# Substitutions in a minibinder against *Faecalibaculum* peptide deformylase

The target was peptide deformylase from *Faecalibaculum*.

Target sequence: MIRPICKDREVLQTPSRKAVKKDLRLARDLKDTLAAHPGCVGLAADMIGENVQMLAAEMMGVPVVMVNPVILMKKDPYVTEERCLSHDHTSTVTRYGVIEVEYRDDRWNRHRSRLEGLPAQIVQHEMDHFEGKLV

Starting binder sequence: MFELENYQNVYQSPEYRRFLRRFRRRYPRSFRFLFEQARNSWLTEFERVEADGRIYYIARFENGSIFIFDVNRRRFIFIFPDGRVIIRRAR

Predicted starting complex, target first:
């Protein structure tokens, strides 16, 4: 189901809890909501009003869900500007050009993946939401 | 929600969507290979080219990698950022 975009700063500034398997019910909502916004390439669950560590990222035009992602390695730092639908201005952030991330998919299976470039940036942006950062 | 203005609608283009739907259905093993490479970069250009009576799809990625699919021969070429080349039958 497509969910309204949450702009409540109290929700967005609240750290997200680790997901449990029952939270996989949110995976469809994340994918549907991301697909409804063609200019957007990533979505964290807090942006649909759910403070759970779950994100969706577009890869090859296909939404990929990552549950409880953890960065195991990061390198090649750079500074960039990013925009989120949650506010009307850009944020200046430090990102890493290469990361290794461990996560569960939308069937609760564990994966470890190396991400580079824009895919890595998208995941890092959405993971900042888990800490309650307004990015 | 990460907004990307320079996305240029490549993933939203009718040409890419038609390609994705057909390629994923017809050549699932080759799609999996392509999808694994795309975790390392973002698609910046996608085009359909007709040359010498053959149809090619060309995808260019931000990291410099290139995917070329020869529709008539059912064969793809993947060029890595470091210049390595893979040529495979689509499956």
């Amino acid at each position: 189901m497509i969910r309204p975009i949450c702009k409540d700063r109290e929700v967005l500034q609240t750290p997200s809890r680790k997901a449990v398997k029952k939270d996989l019910r949110l995976a469809r909502d994340l994918k549907d909501t991301l697909a409804a916004h063609p200019g957007c390439v990533g979505l964290a669950a807090d942006m649909i009003g759910e403070n759970v560590q779950m994100l969706a990222a577009e890869m090859m035009g296909v939404p990929v869900v990552m549950v409880n992602p953890v960065i195991l390695m990061k390198k090649d730092p750079y500074v960039t500007e990013e925009r989120c639908l949650s506010h009307d201005h850009t944020s200046t952030v430090t990102r890493y050009g290469v990361i290794e991330v461990e996560y569960r998919d939308d069937r609760w299976n564990r994966h470890r993946s190396r991400l580079e470039g824009l895919p890595a940036q998208i995941v890092q942006h959405e993971m900042d939401h888990f800490e309650g950062k307004l990015v | 929600m990460f907004e990307l203005e320079n996305y240029q609608n490549v993933y939203q283009s009718p040409e890419y969507r038609r390609f994705l739907r057909r390629f994923r259905r017809r050549y699932p093993r080759s799609f999996r290979f392509l999808f694994e490479q795309a975790r390392n970069s973002w698609l910046t250009e996608f085009e359909r080219v007709e040359a010498d009576g053959r149809i090619y799809y060309i995808a260019r990625f931000e990291n410099g990698s290139i995917f070329i699919f020869d529709v008539n021969r059912r064969r793809f070429i993947f060029i890595f950022p470091d210049g390595r080349v893979i040529i495979r039958r689509a499956r």

All structures and binding outcomes described here were computational predictions, not measured results.

## E3Y

The E3Y substitution, in the binder's N-terminal loop, was neither favored nor disfavored by the calculation. Glu3 had rested against target Cys40 and Arg83, whereas Tyr3 lay against target Gly39 and Cys40. The main-chain hydrogen bond with target Arg83 persisted, which may explain the tolerance. The starting binder remained the parent sequence.

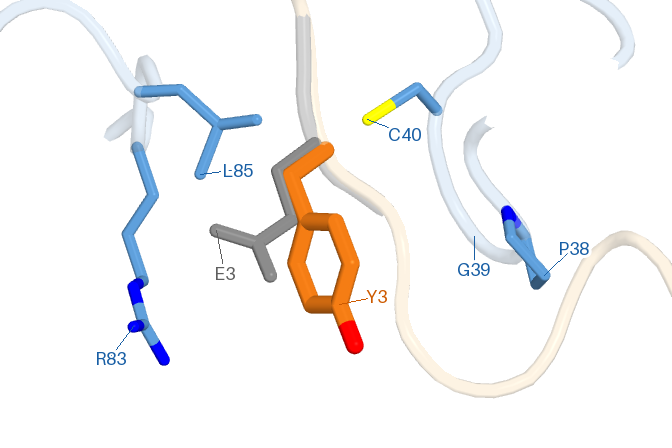
E3Y, with the old side chain in gray, the new one in orange, and target residues including Gly39, Cys40 and Arg83 in blue. Dashes in these pictures mark polar contacts in a single prediction; only those that persist from model to model count as bonds in the text.

## N40S

N40S, in binder helix 3, was favored by the calculation and entered the parent sequence. Like asparagine, the smaller serine sat against target Glu116, while binder Leu43 gained a contact with target Met60. A small adjustment in fit may have helped, although the contact at position 40 itself offered no explanation.

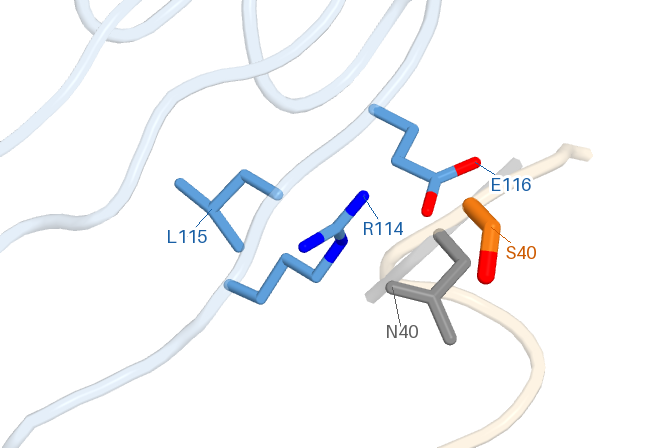
N40S beside target Arg114, Leu115 and Glu116.

## L20I

The calculation disfavored L20I in binder helix 2, and leucine was retained. Leu20 had packed against target Val62, but Ile20 only grazed that residue and target Met60. Isoleucine is equally large and also hydrophobic, so its branching nearer the backbone probably left it poorly placed to reach the surface.

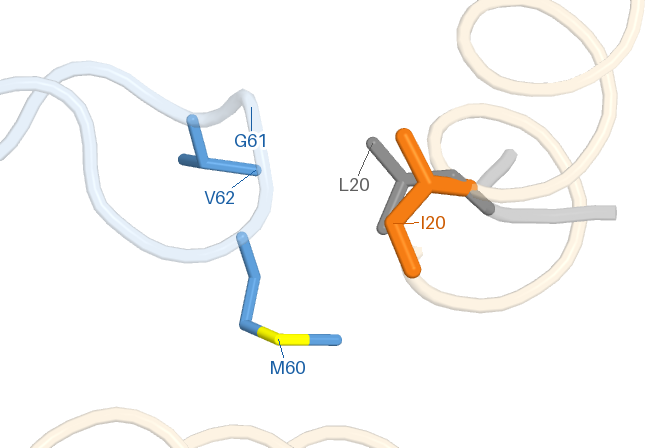
L20I with target Met60, Gly61 and Val62.

## F35W

F35W, in binder helix 3, was disfavored and was not carried forward. Tryptophan met the same hydrophobic patch as phenylalanine, formed by target Met59, Met60, Val62 and Val64, but binder Leu43 lost its contact with target Met60. The larger ring found no new partners and may have disturbed the surrounding fit.

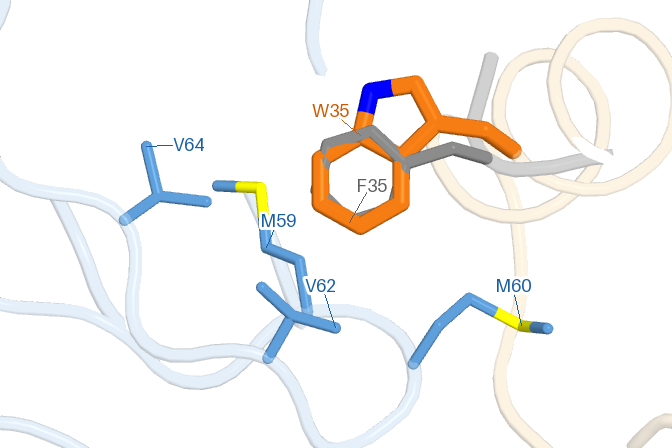
F35W with target Met59, Met60, Val62 and Val64.

## F31I

The F31I design, also altered in helix 3, was disfavored relative to the parent sequence. Binder Phe31 had only brushed target Val62, and Ile31 had no stable target contact. Binder Phe35 also separated from target Met59 and Val64, suggesting that the ring at position 31 had helped to position its neighbor along the helix.

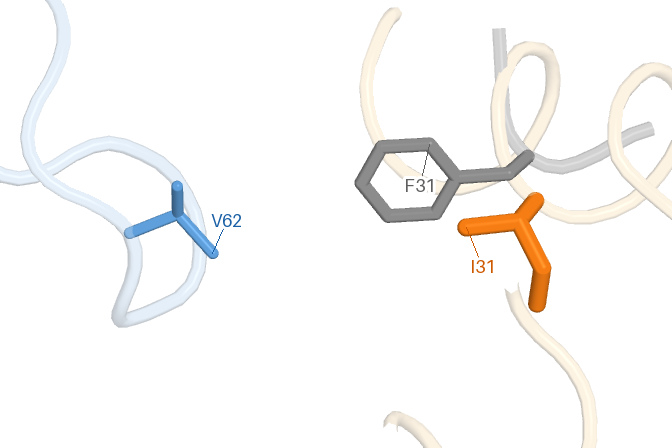
F31I near target Val62.

## R39L

R39L, in binder helix 3, was favored by the calculation and joined N40S in the parent sequence. Arg39 had hydrogen-bonded to target Ser113 and lain against it and target Leu115. Leu39 gave up Ser113 but reached target Met59, keeping both the Leu115 contact and a main-chain hydrogen bond with target Glu116. A nonpolar side chain apparently suited the space between these two hydrophobic residues better than a long, charged one.

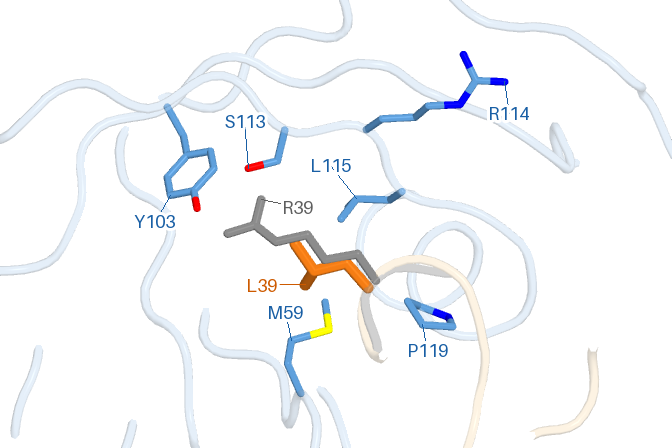
R39L among target residues including Met59, Tyr103, Ser113 and Leu115.

## E3N

The E3N substitution in the N-terminal loop was disfavored, so binder Glu3 stayed. Asn3 preserved the contacts with target Cys40 and Arg83 and formed a main-chain hydrogen bond with the latter. Elsewhere, binder Phe2 lost target Leu118, and binder Phe31 lost target Met60. Removal of the negative charge was an unconvincing explanation alone, since uncharged tyrosine had been tolerated in the starting binder.

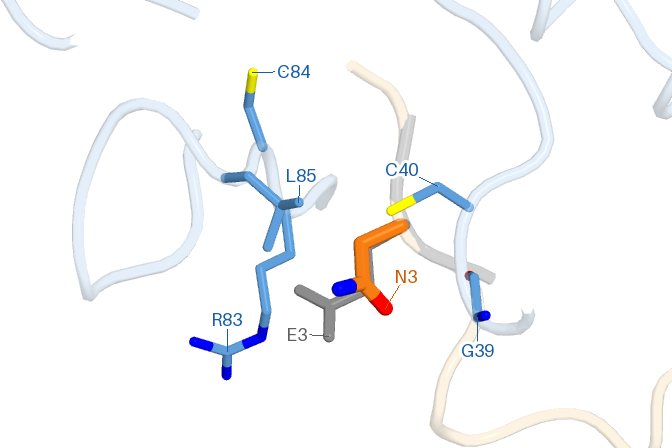
E3N with target residues including Cys40, Arg83 and Leu85.

## F35L

F35L, in binder helix 3, was favored, giving a parent sequence that carried N40S, R39L and F35L. Leu35 remained against target Met59 and Met60 but no longer reached target Val64, while binder Leu43 and Phe61 both gained contact with target Met60. Together with the tryptophan result, this suggested that less bulk at position 35 let other binder residues close around that methionine.

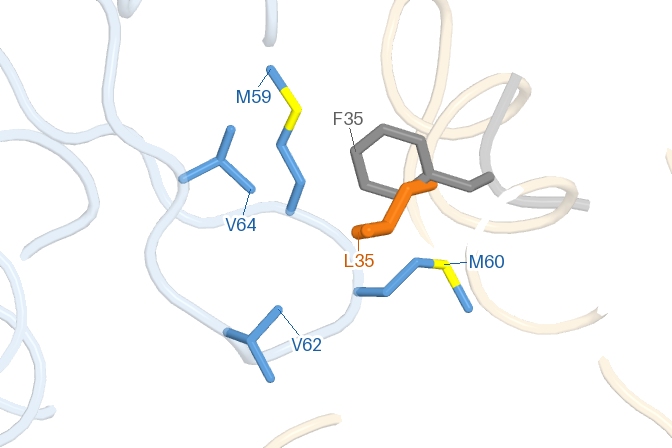
F35L beside target Met59, Met60, Val62 and Val64.

## L39I

L39I was strongly disfavored by the calculation. Binder Leu39 had nestled against target Met59 and Leu115, whereas Ile39 only skimmed these and nearby residues. The main-chain hydrogen bond with target Glu116 shifted to binder Ser40. Hydrophobicity alone therefore seemed insufficient, and the β-branched side chain probably fitted both the helix and the target surface less well.

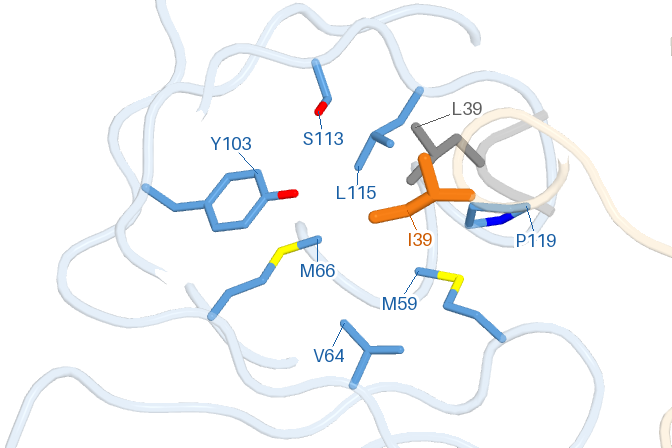
L39I among target residues including Met59, Val64, Leu115 and Pro119.

## M1Q

M1Q, at the binder's N-terminus, was heavily disfavored. Met1 had occupied a largely nonpolar pocket lined by target Ile5, Thr33, Leu34, His37, Cys40, Leu43 and Leu85. Gln1 lost target Ile5, Thr33, Leu34 and His37 and instead met target Met47 and Cys84. Its backbone formed hydrogen bonds with target His125, Glu126 and His129, but these apparently could not offset the exchange of a hydrophobic thioether for a polar amide.

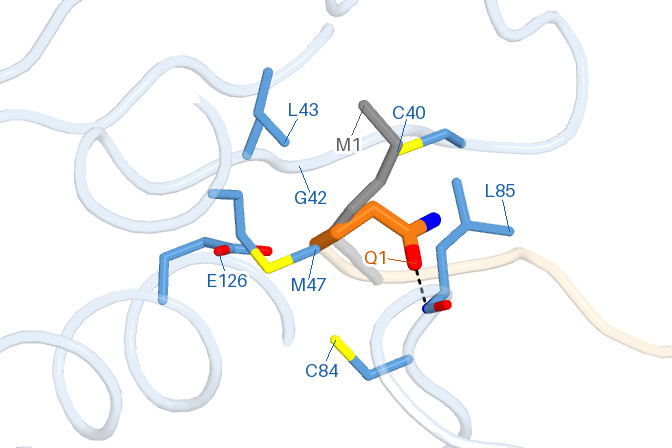
M1Q with target residues including Cys40, Leu43, Met47, Leu85 and Glu126.

## Q8E

The Q8E substitution in binder helix 1 was disfavored by a wide margin. Neither glutamine nor glutamate made lasting contact with the target. Binder Leu39 and Ser40 lost their interactions with target Glu116, so the added negative charge may have acted indirectly, but no local contact accounted for the result.

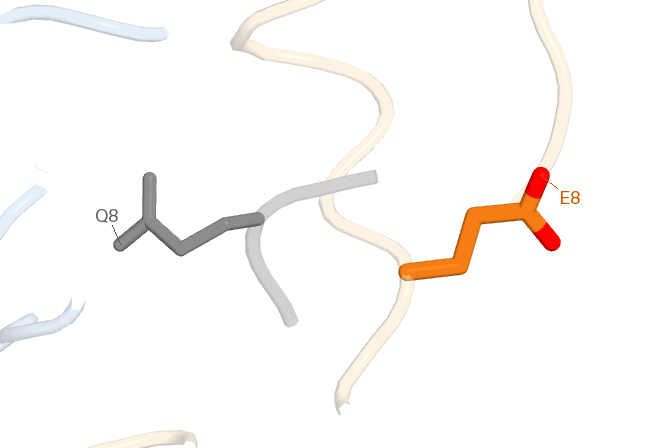
Q8E, with the old binder superimposed on the new pose and no target residue close enough to draw.

## A38L

A38L, in binder helix 3, was strongly disfavored. Ala38 had sat against target Met59 and Met60, and with leucine there the binder could not be placed reliably on the target. A site that accommodated a methyl group may have had no room for more, although the uncertain structure could not confirm this.

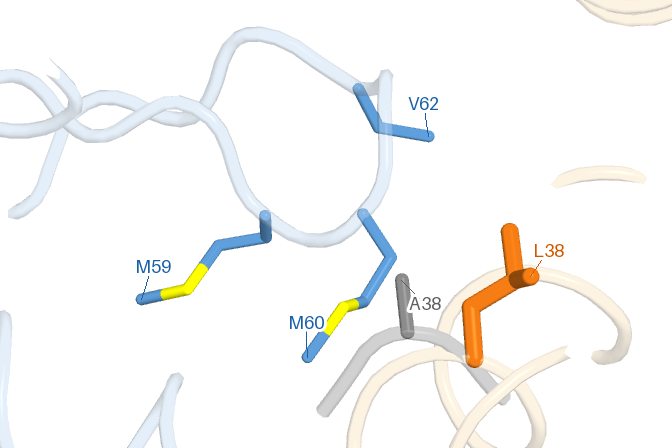
A38L with target Met59, Met60 and Val62.

## N6D

The N6D design, altered in binder helix 1, was sharply disfavored by the calculation. Position 6 had no persistent target partner before or after, although binder Leu39 lost contact with target Leu115. Aspartate resembles asparagine in shape, which pointed to charge as a possible cause, but the contacts left the size of the effect unexplained.

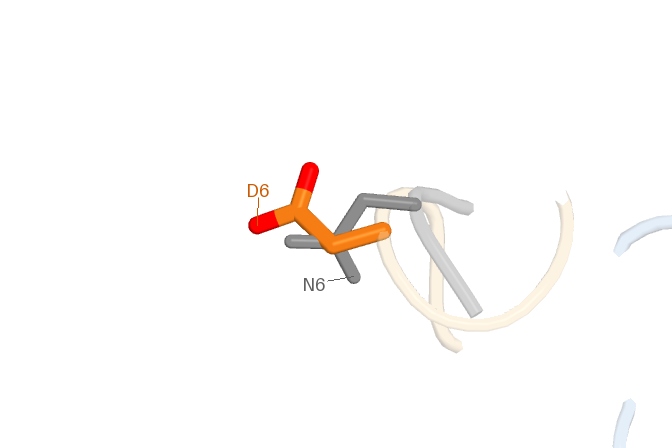
N6D, with no target residue near enough to be shown.

## E36P

E36P, within binder helix 3, was strongly disfavored. Neither residue engaged the target steadily, yet binder Leu20 and Phe31 lost target Val62, and binder Leu34 lost target Met60. Proline cannot donate a helical hydrogen bond and probably distorted the helix that presented much of the hydrophobic face.

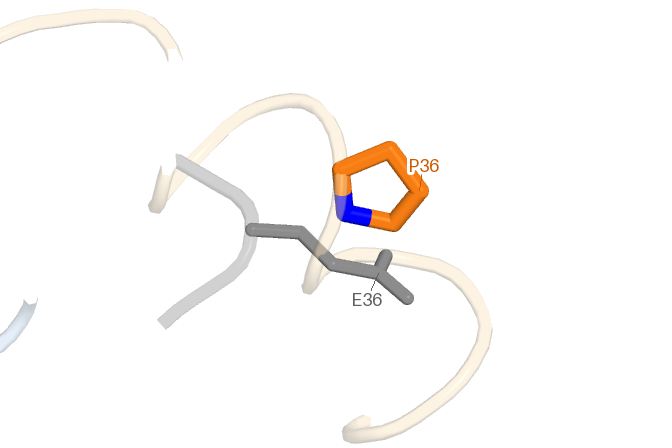
E36P, with no target residue within drawing distance.

## L20M

L20M, in binder helix 2, was heavily disfavored. The packing of Leu20 against target Val62 disappeared, and Met20 made only glancing contact with target Met60, from which binder Phe31 also withdrew. As with isoleucine, another hydrophobic side chain seemed unable to reproduce the fit of leucine.

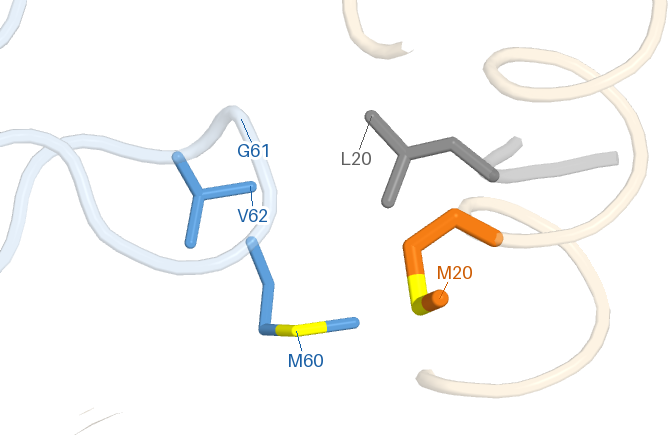
L20M beside target Met60, Gly61 and Val62.

## N9E

The N9E substitution in binder helix 1 was greatly disfavored. Neither side chain had a stable target contact, and the separation of binder Phe31 from target Met60 did not readily explain so large an effect. Like Q8E and N6D, it added negative charge to this helix, consistent with an electrostatic penalty but not proof of one.

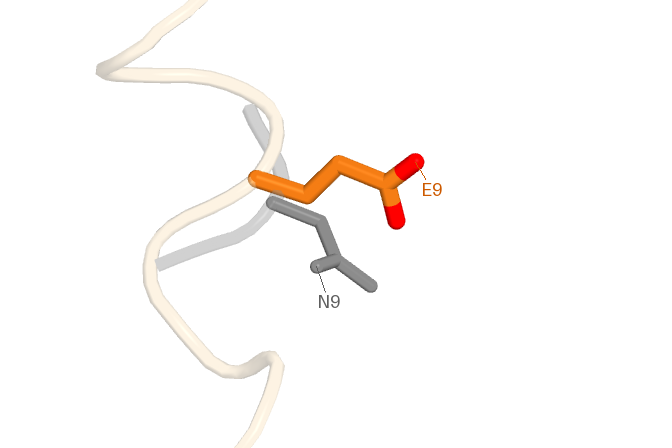
N9E, with no target residue close enough to appear.

## L34F

L34F, in binder helix 3, was strongly disfavored by the calculation. Binder Leu34 had lain against target Met60, whereas the phenylalanine design yielded no dependable model of the complex. The rigid, larger ring may have overcrowded the side chains surrounding that methionine.

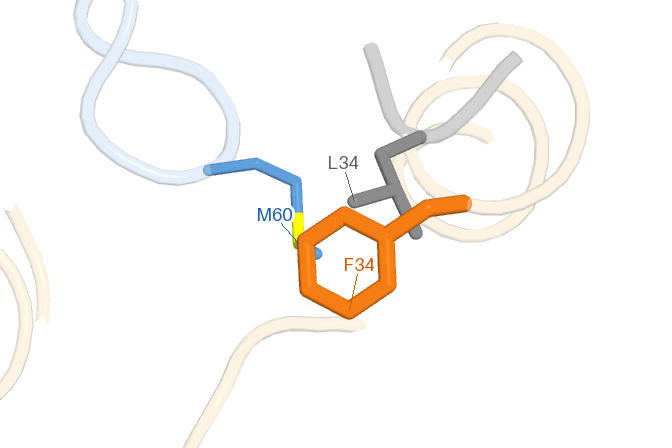
L34F near target Met60.

## L43Y

L43Y, in the binder loop following helix 3, was disfavored by a large margin. Tyrosine kept the contact that leucine had made with target Met60, but binder Phe61 lost its own contact with that residue. The bulkier, more polar side chain may have held its place at the expense of a neighbor.

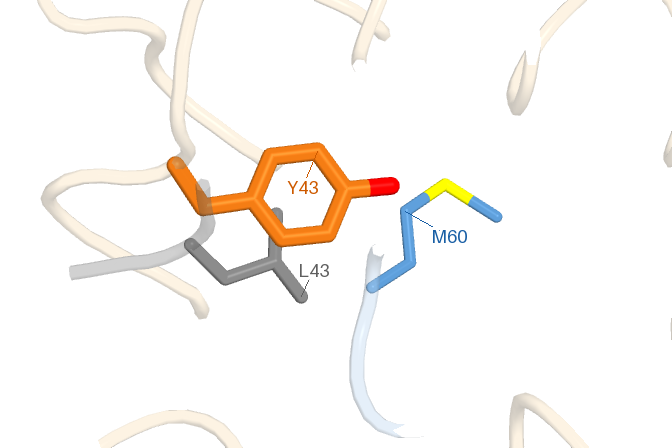
L43Y beside target Met60.

## F61Q

F61Q, in binder strand 2, was strongly disfavored. Phe61 had rested on target Met60, whereas Gln61 found no lasting target partner. Binder Leu43 also left that methionine, and binder Leu39 and Ser40 lost their interactions with target Glu116. Replacing the ring with a polar amide probably loosened the whole hydrophobic cluster.

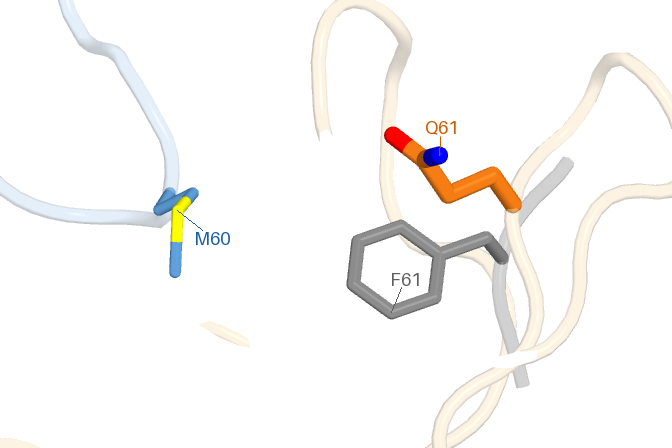
F61Q with target Met60.

## The design carrying F35L, R39L and N40S

The best design overall combined F35L, R39L and N40S. The calculation favored it strongly over the starting binder, and its interface was predicted with confidence.

Final binder sequence: MFELENYQNVYQSPEYRRFLRRFRRRYPRSFRFLLEQALSSWLTEFERVEADGRIYYIARFENGSIFIFDVNRRRFIFIFPDGRVIIRRAR

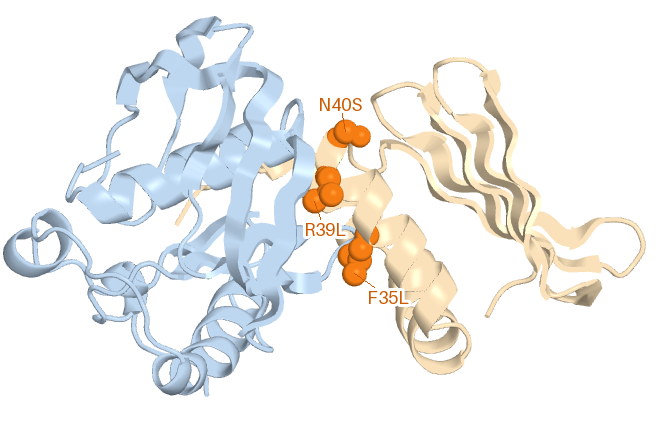
The final complex, with the target in pale blue, the binder in pale orange, and the side chains changed by F35L, R39L and N40S as orange spheres.

One part of the predicted interface was carried by the binder's N-terminus. Met1 filled a largely nonpolar pocket where glutamine was a poor replacement, and Phe2 lay against target Val41, Glu82, Gln121, Ile122 and His125. The backbone of binder residues 1 to 4 hydrogen-bonded with target Leu85, Val41, Gly42, Arg83 and Gly39, while binder Leu4, Tyr7 and Trp42 covered target Leu118. Position 3 accepted glutamate or tyrosine, but asparagine was disfavored. Positions 2, 4, 7 and 42 were not varied, so their roles rested on modelled contacts alone.

The other part centered on target Met60, which was surrounded by binder Tyr11, Tyr16, Phe31, Leu34, Leu35, Ala38, Leu43 and Phe61. Nearby, binder Leu20 met target Val62, and binder Leu39 bridged target Met59 and Leu115. Among the residues compared, the predictions favored leucine at binder positions 20, 34, 35, 39 and 43, phenylalanine at 31 and 61, alanine at 38 and serine at 40. They weighed against extra bulk at 34, 35, 38 and 43, β-branching at 20, 31 and 39, methionine at 20, a polar amide at 1 or 61, proline within helix 3, and added negative charge in helix 1.